The target was a bacterial protein containing a DUF4375 domain. Its binding site spanned two helical regions and their adjoining loops.

Target sequence: MNKLDAQSVIEELEAEINNGGLDQYFTNSAGDRAHQAVRALRAVRAEHTATIIERAIAKFPNALVPGERDLRLDILEDLSPHGDLFAAEDAAFLEYRDDLAGLVAAYLERT

Starting binder, a 113-residue nanobody: QVQLQESGGGLVQAGGSLRLSCAASGNTSGILRYGWYRQAPGKEREFVAAILRVGKIFYADSVKGRFTISRDNAKNTVYLQMNSLKPEDTAVYYCASNYLEYWGQGTQVTVSS

Predicted complex (target, then binder):
Amino acid sequence: MNKLDAQSVIEELEAEINNGGLDQYFTNSAGDRAHQAVRALRAVRAEHTATIIERAIAKFPNALVPGERDLRLDILEDLSPHGDLFAAEDAAFLEYRDDLAGLVAAYLERT
Amino acid sequence: QVQLQESGGGLVQAGGSLRLSCAASGNTSGILRYGWYRQAPGKEREFVAAILRVGKIFYADSVKGRFTISRDNAKNTVYLQMNSLKPEDTAVYYCASNYLEYWGQGTQVTVSS
């Protein structure tokens, strides 16, 4: 994964969670790249945040988030009928234990 | 740019209540999430509550059932109603927005035993 893709994936994740939480993230096209988001978070050394997203992903069957949005929406309707399945992970993410902006900036500066 | 200004802090006896306000100004349109954080002397900053643009609300376990976050979109203002206050709630309370990019200057809350 190149550095610009890692930045883009993390920014998209942040924008969705800050707007409407992980339920919104997985509902929208940003969720197509959920597994890439975990890899990007680990690449920038955002380990607390990566663990949070992995916990959310583990709630999907076989810990696999479908890349096809229609399939993902069908699964979400079954798993999260009230939109609150990821409430604990949302709260943890919003604590910002990792300095994501600083970690991404440092990552982009490394050769 | 967004500016955030907290108000409503003060001295209160244990068991009492306070209501904090966070007024946002500047470029407040778009994806704005409000959070309340607090920091006691010698401690790390602690998450208190957040309200997302879509209206989802989150609380730290230590304040659930006692604190309520709310929003007035017409005034670009977020509130923190703090009930059943304890000495452990003593801290400077900060309002923050989006990705923790913008912070207010903080308002002191002191809860006497």

Residues are numbered sequentially along each chain, without an antibody numbering scheme. All structures and outcomes here were predicted by computation, not measured. Each round made one substitution in the parent sequence, the best design up to that point. Substituted residues belong to the binder, and the residues they touch belong to the target.

## Round 1: Position 54

Valine 54 in CDR2, which touched Asn19 and Gly20 and hydrogen-bonded backbone to backbone with Asn19, was changed to threonine. The substitution severely compromised predicted affinity and was discarded. No reliable bound structure emerged, leaving the cause unclear.

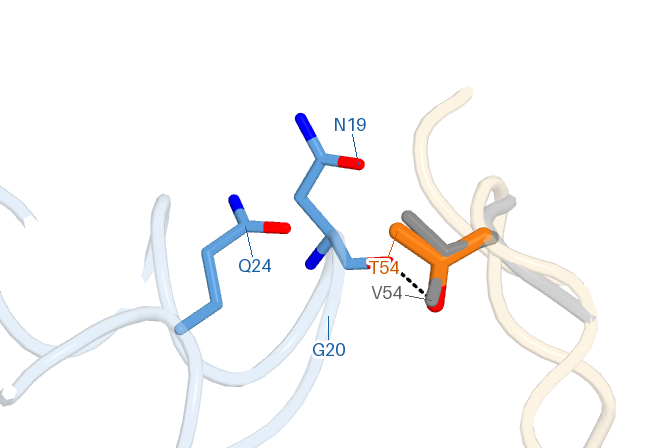
Valine 54 to threonine near Asn19, Gly20 and Gln24, with the old side chain gray, the new one orange and target residues blue. Each close-up shows one of several predicted models, with close polar atoms joined by dashes; some don't hold up in repeat predictions, and the text doesn't count them.

## Round 2: Position 56

Lysine 56 in CDR2 was changed to alanine. The lysine had rested against Gly20 and hydrogen-bonded to the backbones of Gly20 and Gly83. With alanine, modelled binding weakened sharply, and the parent stayed. The complex could not be modelled convincingly, but a methyl group cannot supply those bonds.

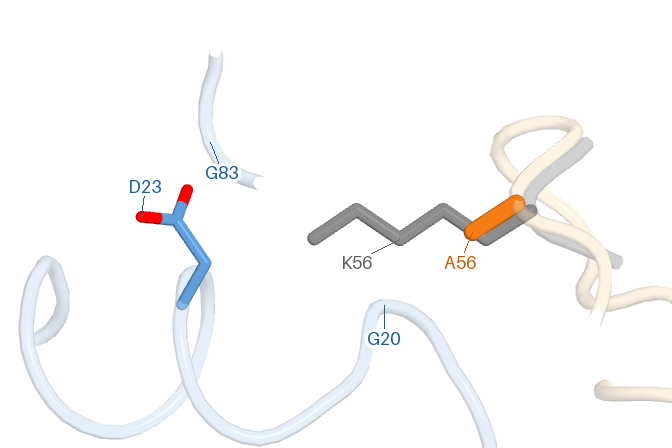
Lysine 56 to alanine near Gly20, Asp23 and Gly83.

## Round 3: Position 99

Tyrosine 99 in CDR3, which lay against Glu14, Ala15 and Asn18, was changed to arginine. This was expected to leave binding about as it was, and was not adopted. Arginine formed a salt bridge with Glu14 and touched Ala101, while the binder's Arg33 reached Tyr96. These gains perhaps only offset the lost ring contacts.

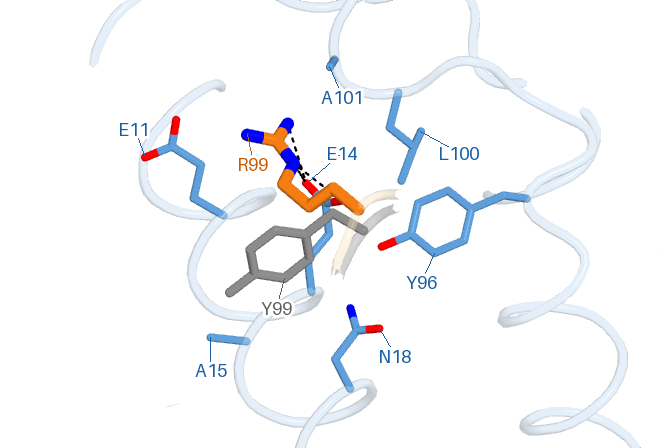
Tyrosine 99 to arginine near Glu14, Ala15, Asn18 and Ala101.

## Round 4: Position 58

Phenylalanine 58 in CDR2, which covered Ala87, Asp90, Ala91 and Leu94, was changed to glutamine. The model indicated greatly impaired binding, so the parent was retained. There was no dependable structure, though a polar amide probably suited this largely nonpolar helical face poorly.

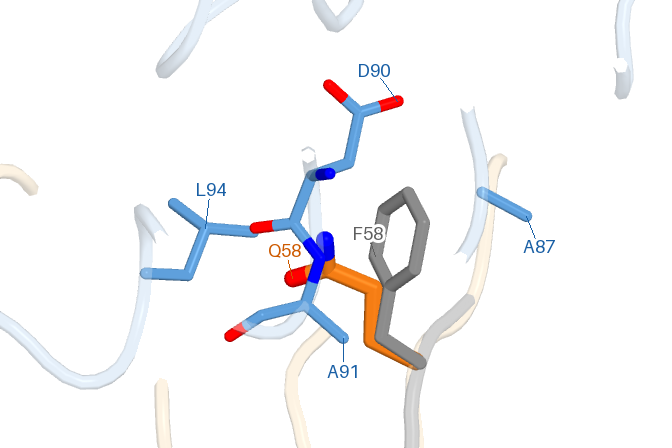
Phenylalanine 58 to glutamine, overlaid on the parent's pose, near Ala87, Asp90, Ala91 and Leu94.

## Round 5: Position 54

Valine 54, beside Asn19 and Gly20, was changed to asparagine. The predicted interaction roughly kept its strength, and valine stayed. Asparagine preserved the backbone bond to Asn19 and added a hydrogen bond to the Gly20 backbone, which may have compensated for lost packing against Asn19. The binder's Phe47 also reached Leu94.

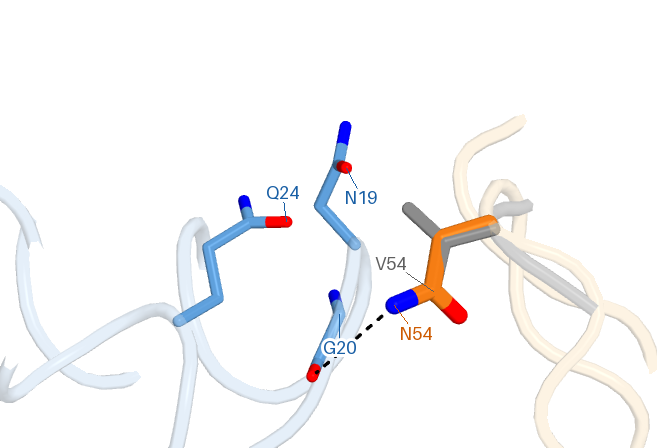
Valine 54 to asparagine near Asn19, Gly20 and Gln24.

## Round 6: Position 99

Tyrosine 99, in contact with Glu14, Ala15 and Asn18, was changed to serine. The substitution boosted predicted affinity and entered the parent sequence. Serine touched Tyr96 instead. In the binder's framework, Arg45 gained a hydrogen bond to the Tyr96 backbone and Phe47 met Leu94. A small side chain may have let the framework settle closer.

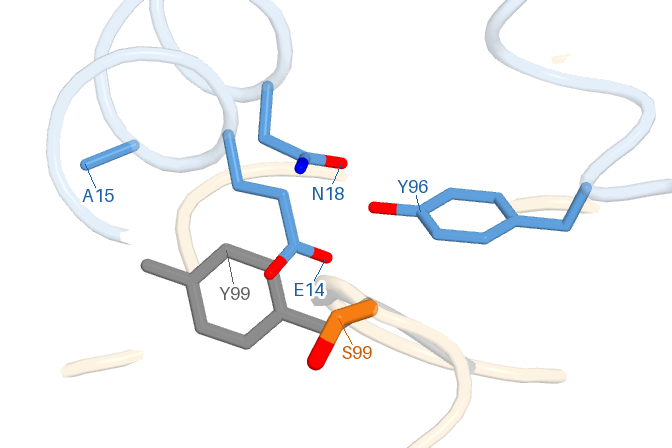
Tyrosine 99 to serine near Glu14, Ala15, Asn18 and Tyr96.

## Round 7: Position 54

Valine 54, still against Asn19 and Gly20, was changed to threonine in the new parent. Modelled binding weakened, and the variant was dropped. Threonine kept the backbone bond and added a hydrogen bond to the Asn19 backbone, but lost its packing there. Since polar asparagine had been tolerated, polarity alone did not explain the result.

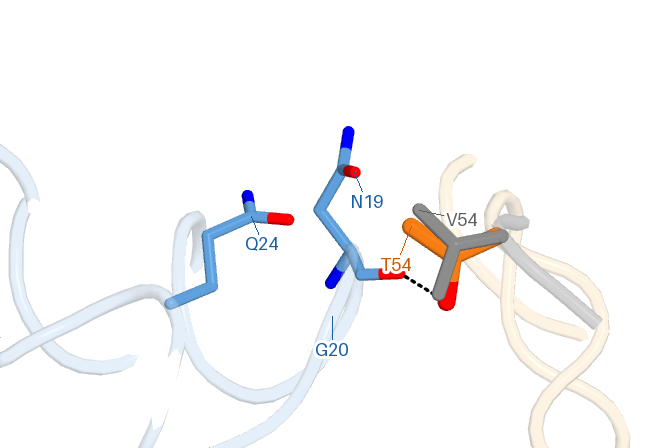
Valine 54 to threonine near Asn19, Gly20 and Gln24.

## Round 8: Position 56

Lysine 56, now touching Gly20 and hydrogen-bonded to its backbone, was changed to glutamine. This was expected to weaken binding greatly, so lysine remained. Glutamine only grazed Gly20, and the binder's Arg53 lost its backbone bond to Asn19. As with alanine, the loss of lysine's reach and charged amine was a likely cause.

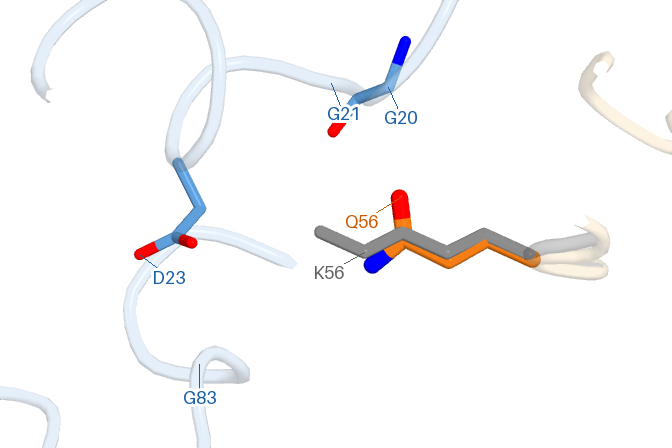
Lysine 56 to glutamine near Gly20, Gly21, Asp23 and Gly83.

## Round 9: Position 52

Leucine 52 in CDR2, nestled among Asn18, Asn19, Gly20 and Leu94, was changed to glutamate. The model predicted severely impaired binding, and the substitution was rejected. No credible complex was obtained; burying a carboxylate here was probably costly.

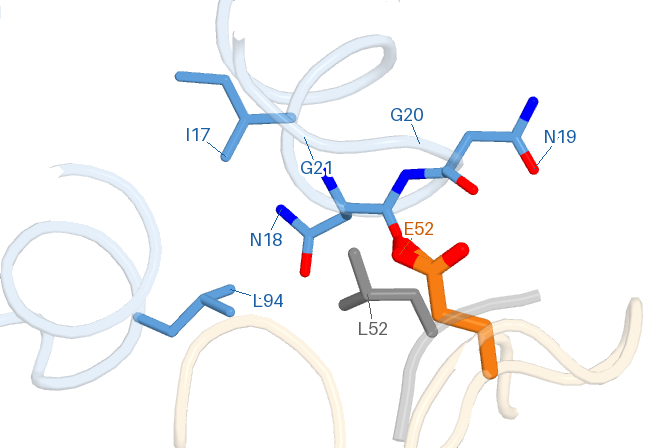
Leucine 52 to glutamate near Asn18, Asn19, Gly20 and Leu94.

## Round 10: Position 52

Leucine 52, bridging the Asn18–Gly20 stretch and Leu94, was changed to lysine. The computed interaction lost much of its strength, and the parent stood. The binding arrangement was again uncertain, suggesting that neither charge suited this spot.

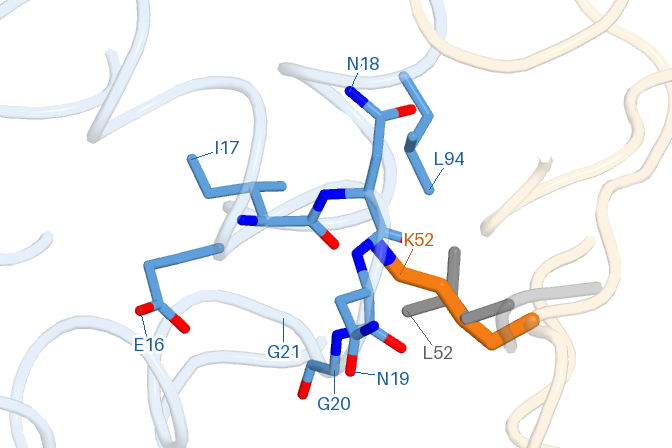
Leucine 52 to lysine, overlaid on the parent's pose, near Asn18, Asn19, Gly20 and Leu94.

## Round 11: Position 58

Phenylalanine 58, lying across Ala87, Asp90, Ala91 and Leu94, was changed to leucine. The substitution left predicted affinity about level and was not kept. Leucine reached only Ala87 and Asp90. Elsewhere in the binder, Phe47 gained contact with Ala91 and a backbone hydrogen bond to Glu95, and Lys56 formed a salt bridge with Asp90. However, Leu32 lost Ala15, and Leu52 lost Asn18 and Leu94. A smaller hydrophobic residue apparently sufficed, with some rearrangement.

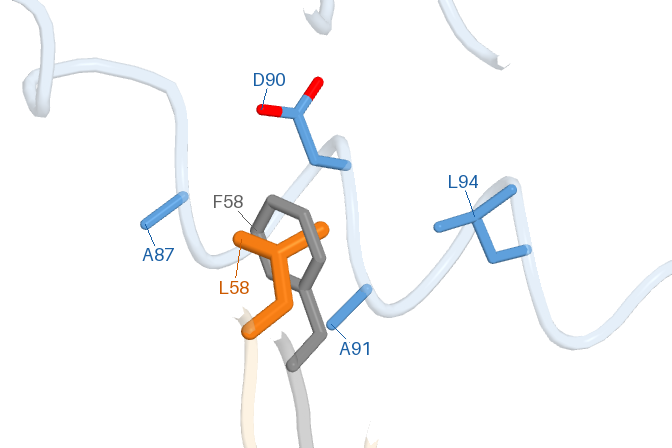
Phenylalanine 58 to leucine near Ala87, Asp90, Ala91 and Leu94.

## Round 12: Position 52

Leucine 52, between Asn18–Gly20 and Leu94, was changed to glutamine. Modelled binding became far weaker, and leucine stayed. Even this uncharged replacement yielded no trustworthy structure, implying that the position needed a nonpolar side chain.

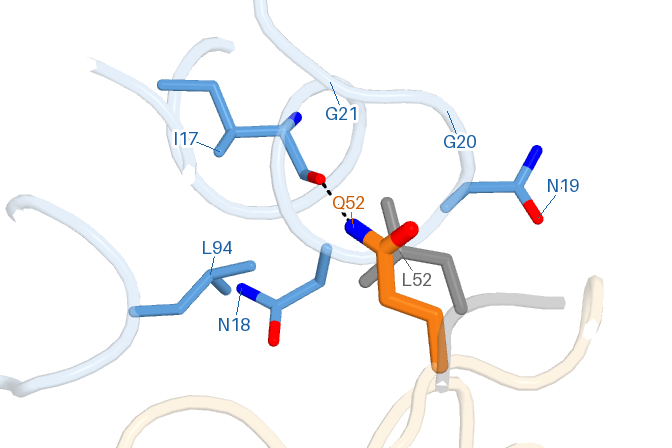
Leucine 52 to glutamine near Asn18, Asn19, Gly20 and Leu94.

## Round 13: Position 50

Alanine 50 in CDR2, which just brushed Leu94, was changed to tyrosine. This was expected to weaken binding drastically and was set aside. The model could not place the binder with confidence; the large ring may have lacked room.

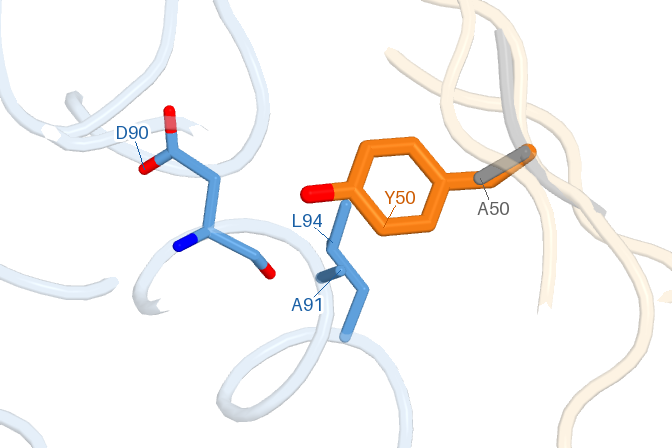
Alanine 50 to tyrosine, overlaid on the parent's pose, near Asp90, Ala91 and Leu94.

## Round 14: Position 32

Leucine 32 in CDR1, which leaned on Ala15 and Asn18, was changed to threonine. The model indicated impaired binding, so the parent was unchanged. Threonine only skimmed Asn18 and Asn19. The binder's Ser99 gained hydrogen bonds to Glu14 and Tyr96, but these apparently did not repay the lost packing.

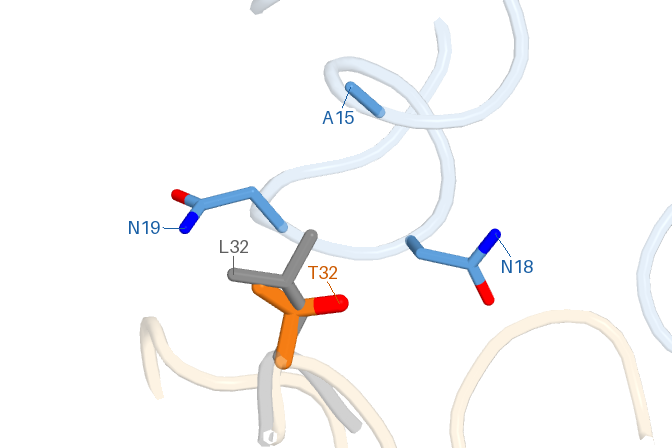
Leucine 32 to threonine near Ala15, Asn18 and Asn19.

## Round 15: Position 53

Arginine 53 in CDR2, which touched Asn19 and shared a backbone hydrogen bond with it, was changed to glycine. The predicted interaction gained strength, and glycine joined Ser99 in the parent. Its backbone now bonded to those of both Asn18 and Asn19. Glycine's flexibility may have helped the loop fit the target's main chain.

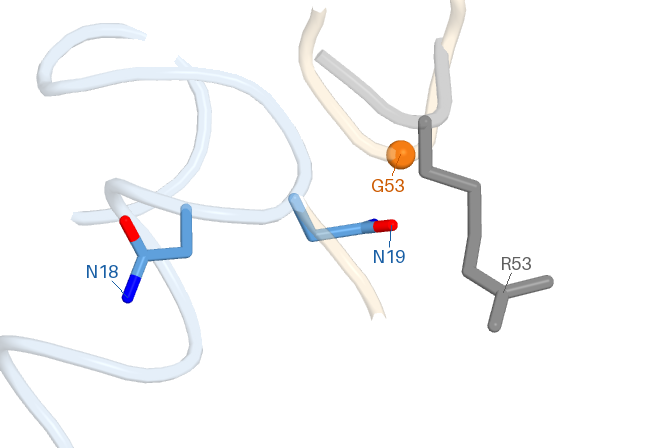
Arginine 53 to glycine near Asn18 and Asn19.

## Round 16: Position 33

Arginine 33 in CDR1 was changed to methionine. The arginine had hydrogen-bonded to Asn18 and contacted Asn18, Leu94 and Tyr96. The substitution greatly boosted predicted affinity and was kept. Methionine touched only Asn18. The binder's Lys56 regained its bond to the Gly83 backbone but lost packing against Gly20, Ser99 exchanged Tyr96 for contact and a hydrogen bond with Glu14, and Gly53 lost its bond to Asn18. These trades did not readily explain so large a gain; removing a partly buried charge may have helped.

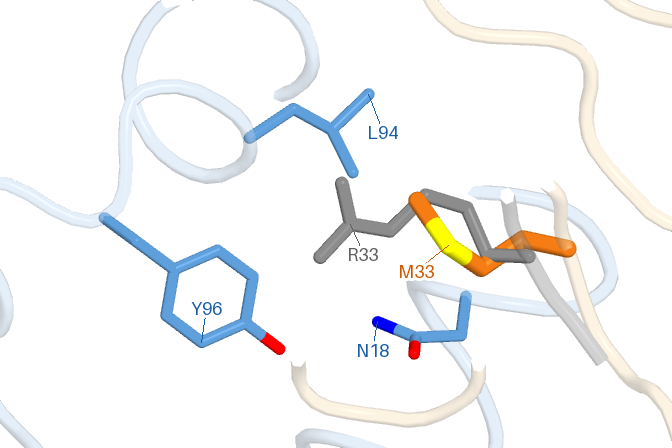
Arginine 33 to methionine near Asn18, Leu94 and Tyr96.

## The final design

The best design combined tyrosine 99 to serine, arginine 53 to glycine and arginine 33 to methionine. Its interface was modelled with confidence, and its predicted binding was far better than that of the starting nanobody.

Final sequence: QVQLQESGGGLVQAGGSLRLSCAASGNTSGILMYGWYRQAPGKEREFVAAILGVGKIFYADSVKGRFTISRDNAKNTVYLQMNSLKPEDTAVYYCASNSLEYWGQGTQVTVSS

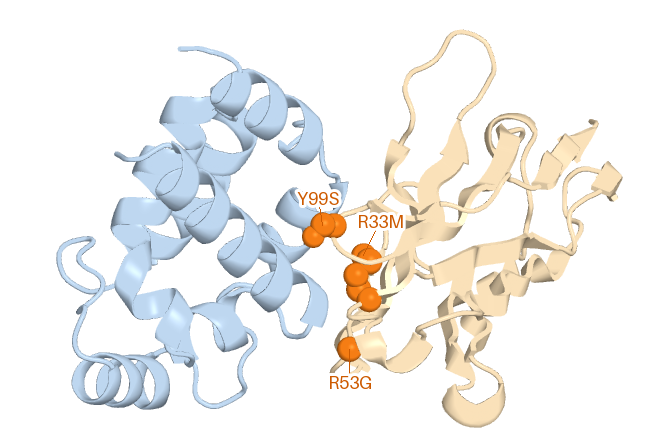
The final complex, with the target pale blue, the binder pale orange and the side chains that differ from the start as orange spheres.

## What this target wants

The predictions favored an interface built around CDR2. Binder Leu52 bridged the target's Asn18–Gly20 stretch and Leu94, while phenylalanine or leucine at 58 covered the neighboring helix. Gly53 and Val54 paired with the target's Asn19 backbone, with asparagine tolerated at 54, and Lys56 reached the backbones of Gly20 and Gly83.

Around this core, the models preferred nonpolar leucine at 32 and methionine at 33 against the target's Ala15–Asn19 region, and a small serine at 99 beside Glu14. The binder's Tyr37, Arg45, Phe47 and Leu100 held the target's Leu94–Tyr96 segment, although their contributions went untested.

The predictions argued against charged or polar residues at 52, glutamine at 58, a bulky ring at 50, threonine at 32 or 54, and shorter, neutral replacements for Lys56.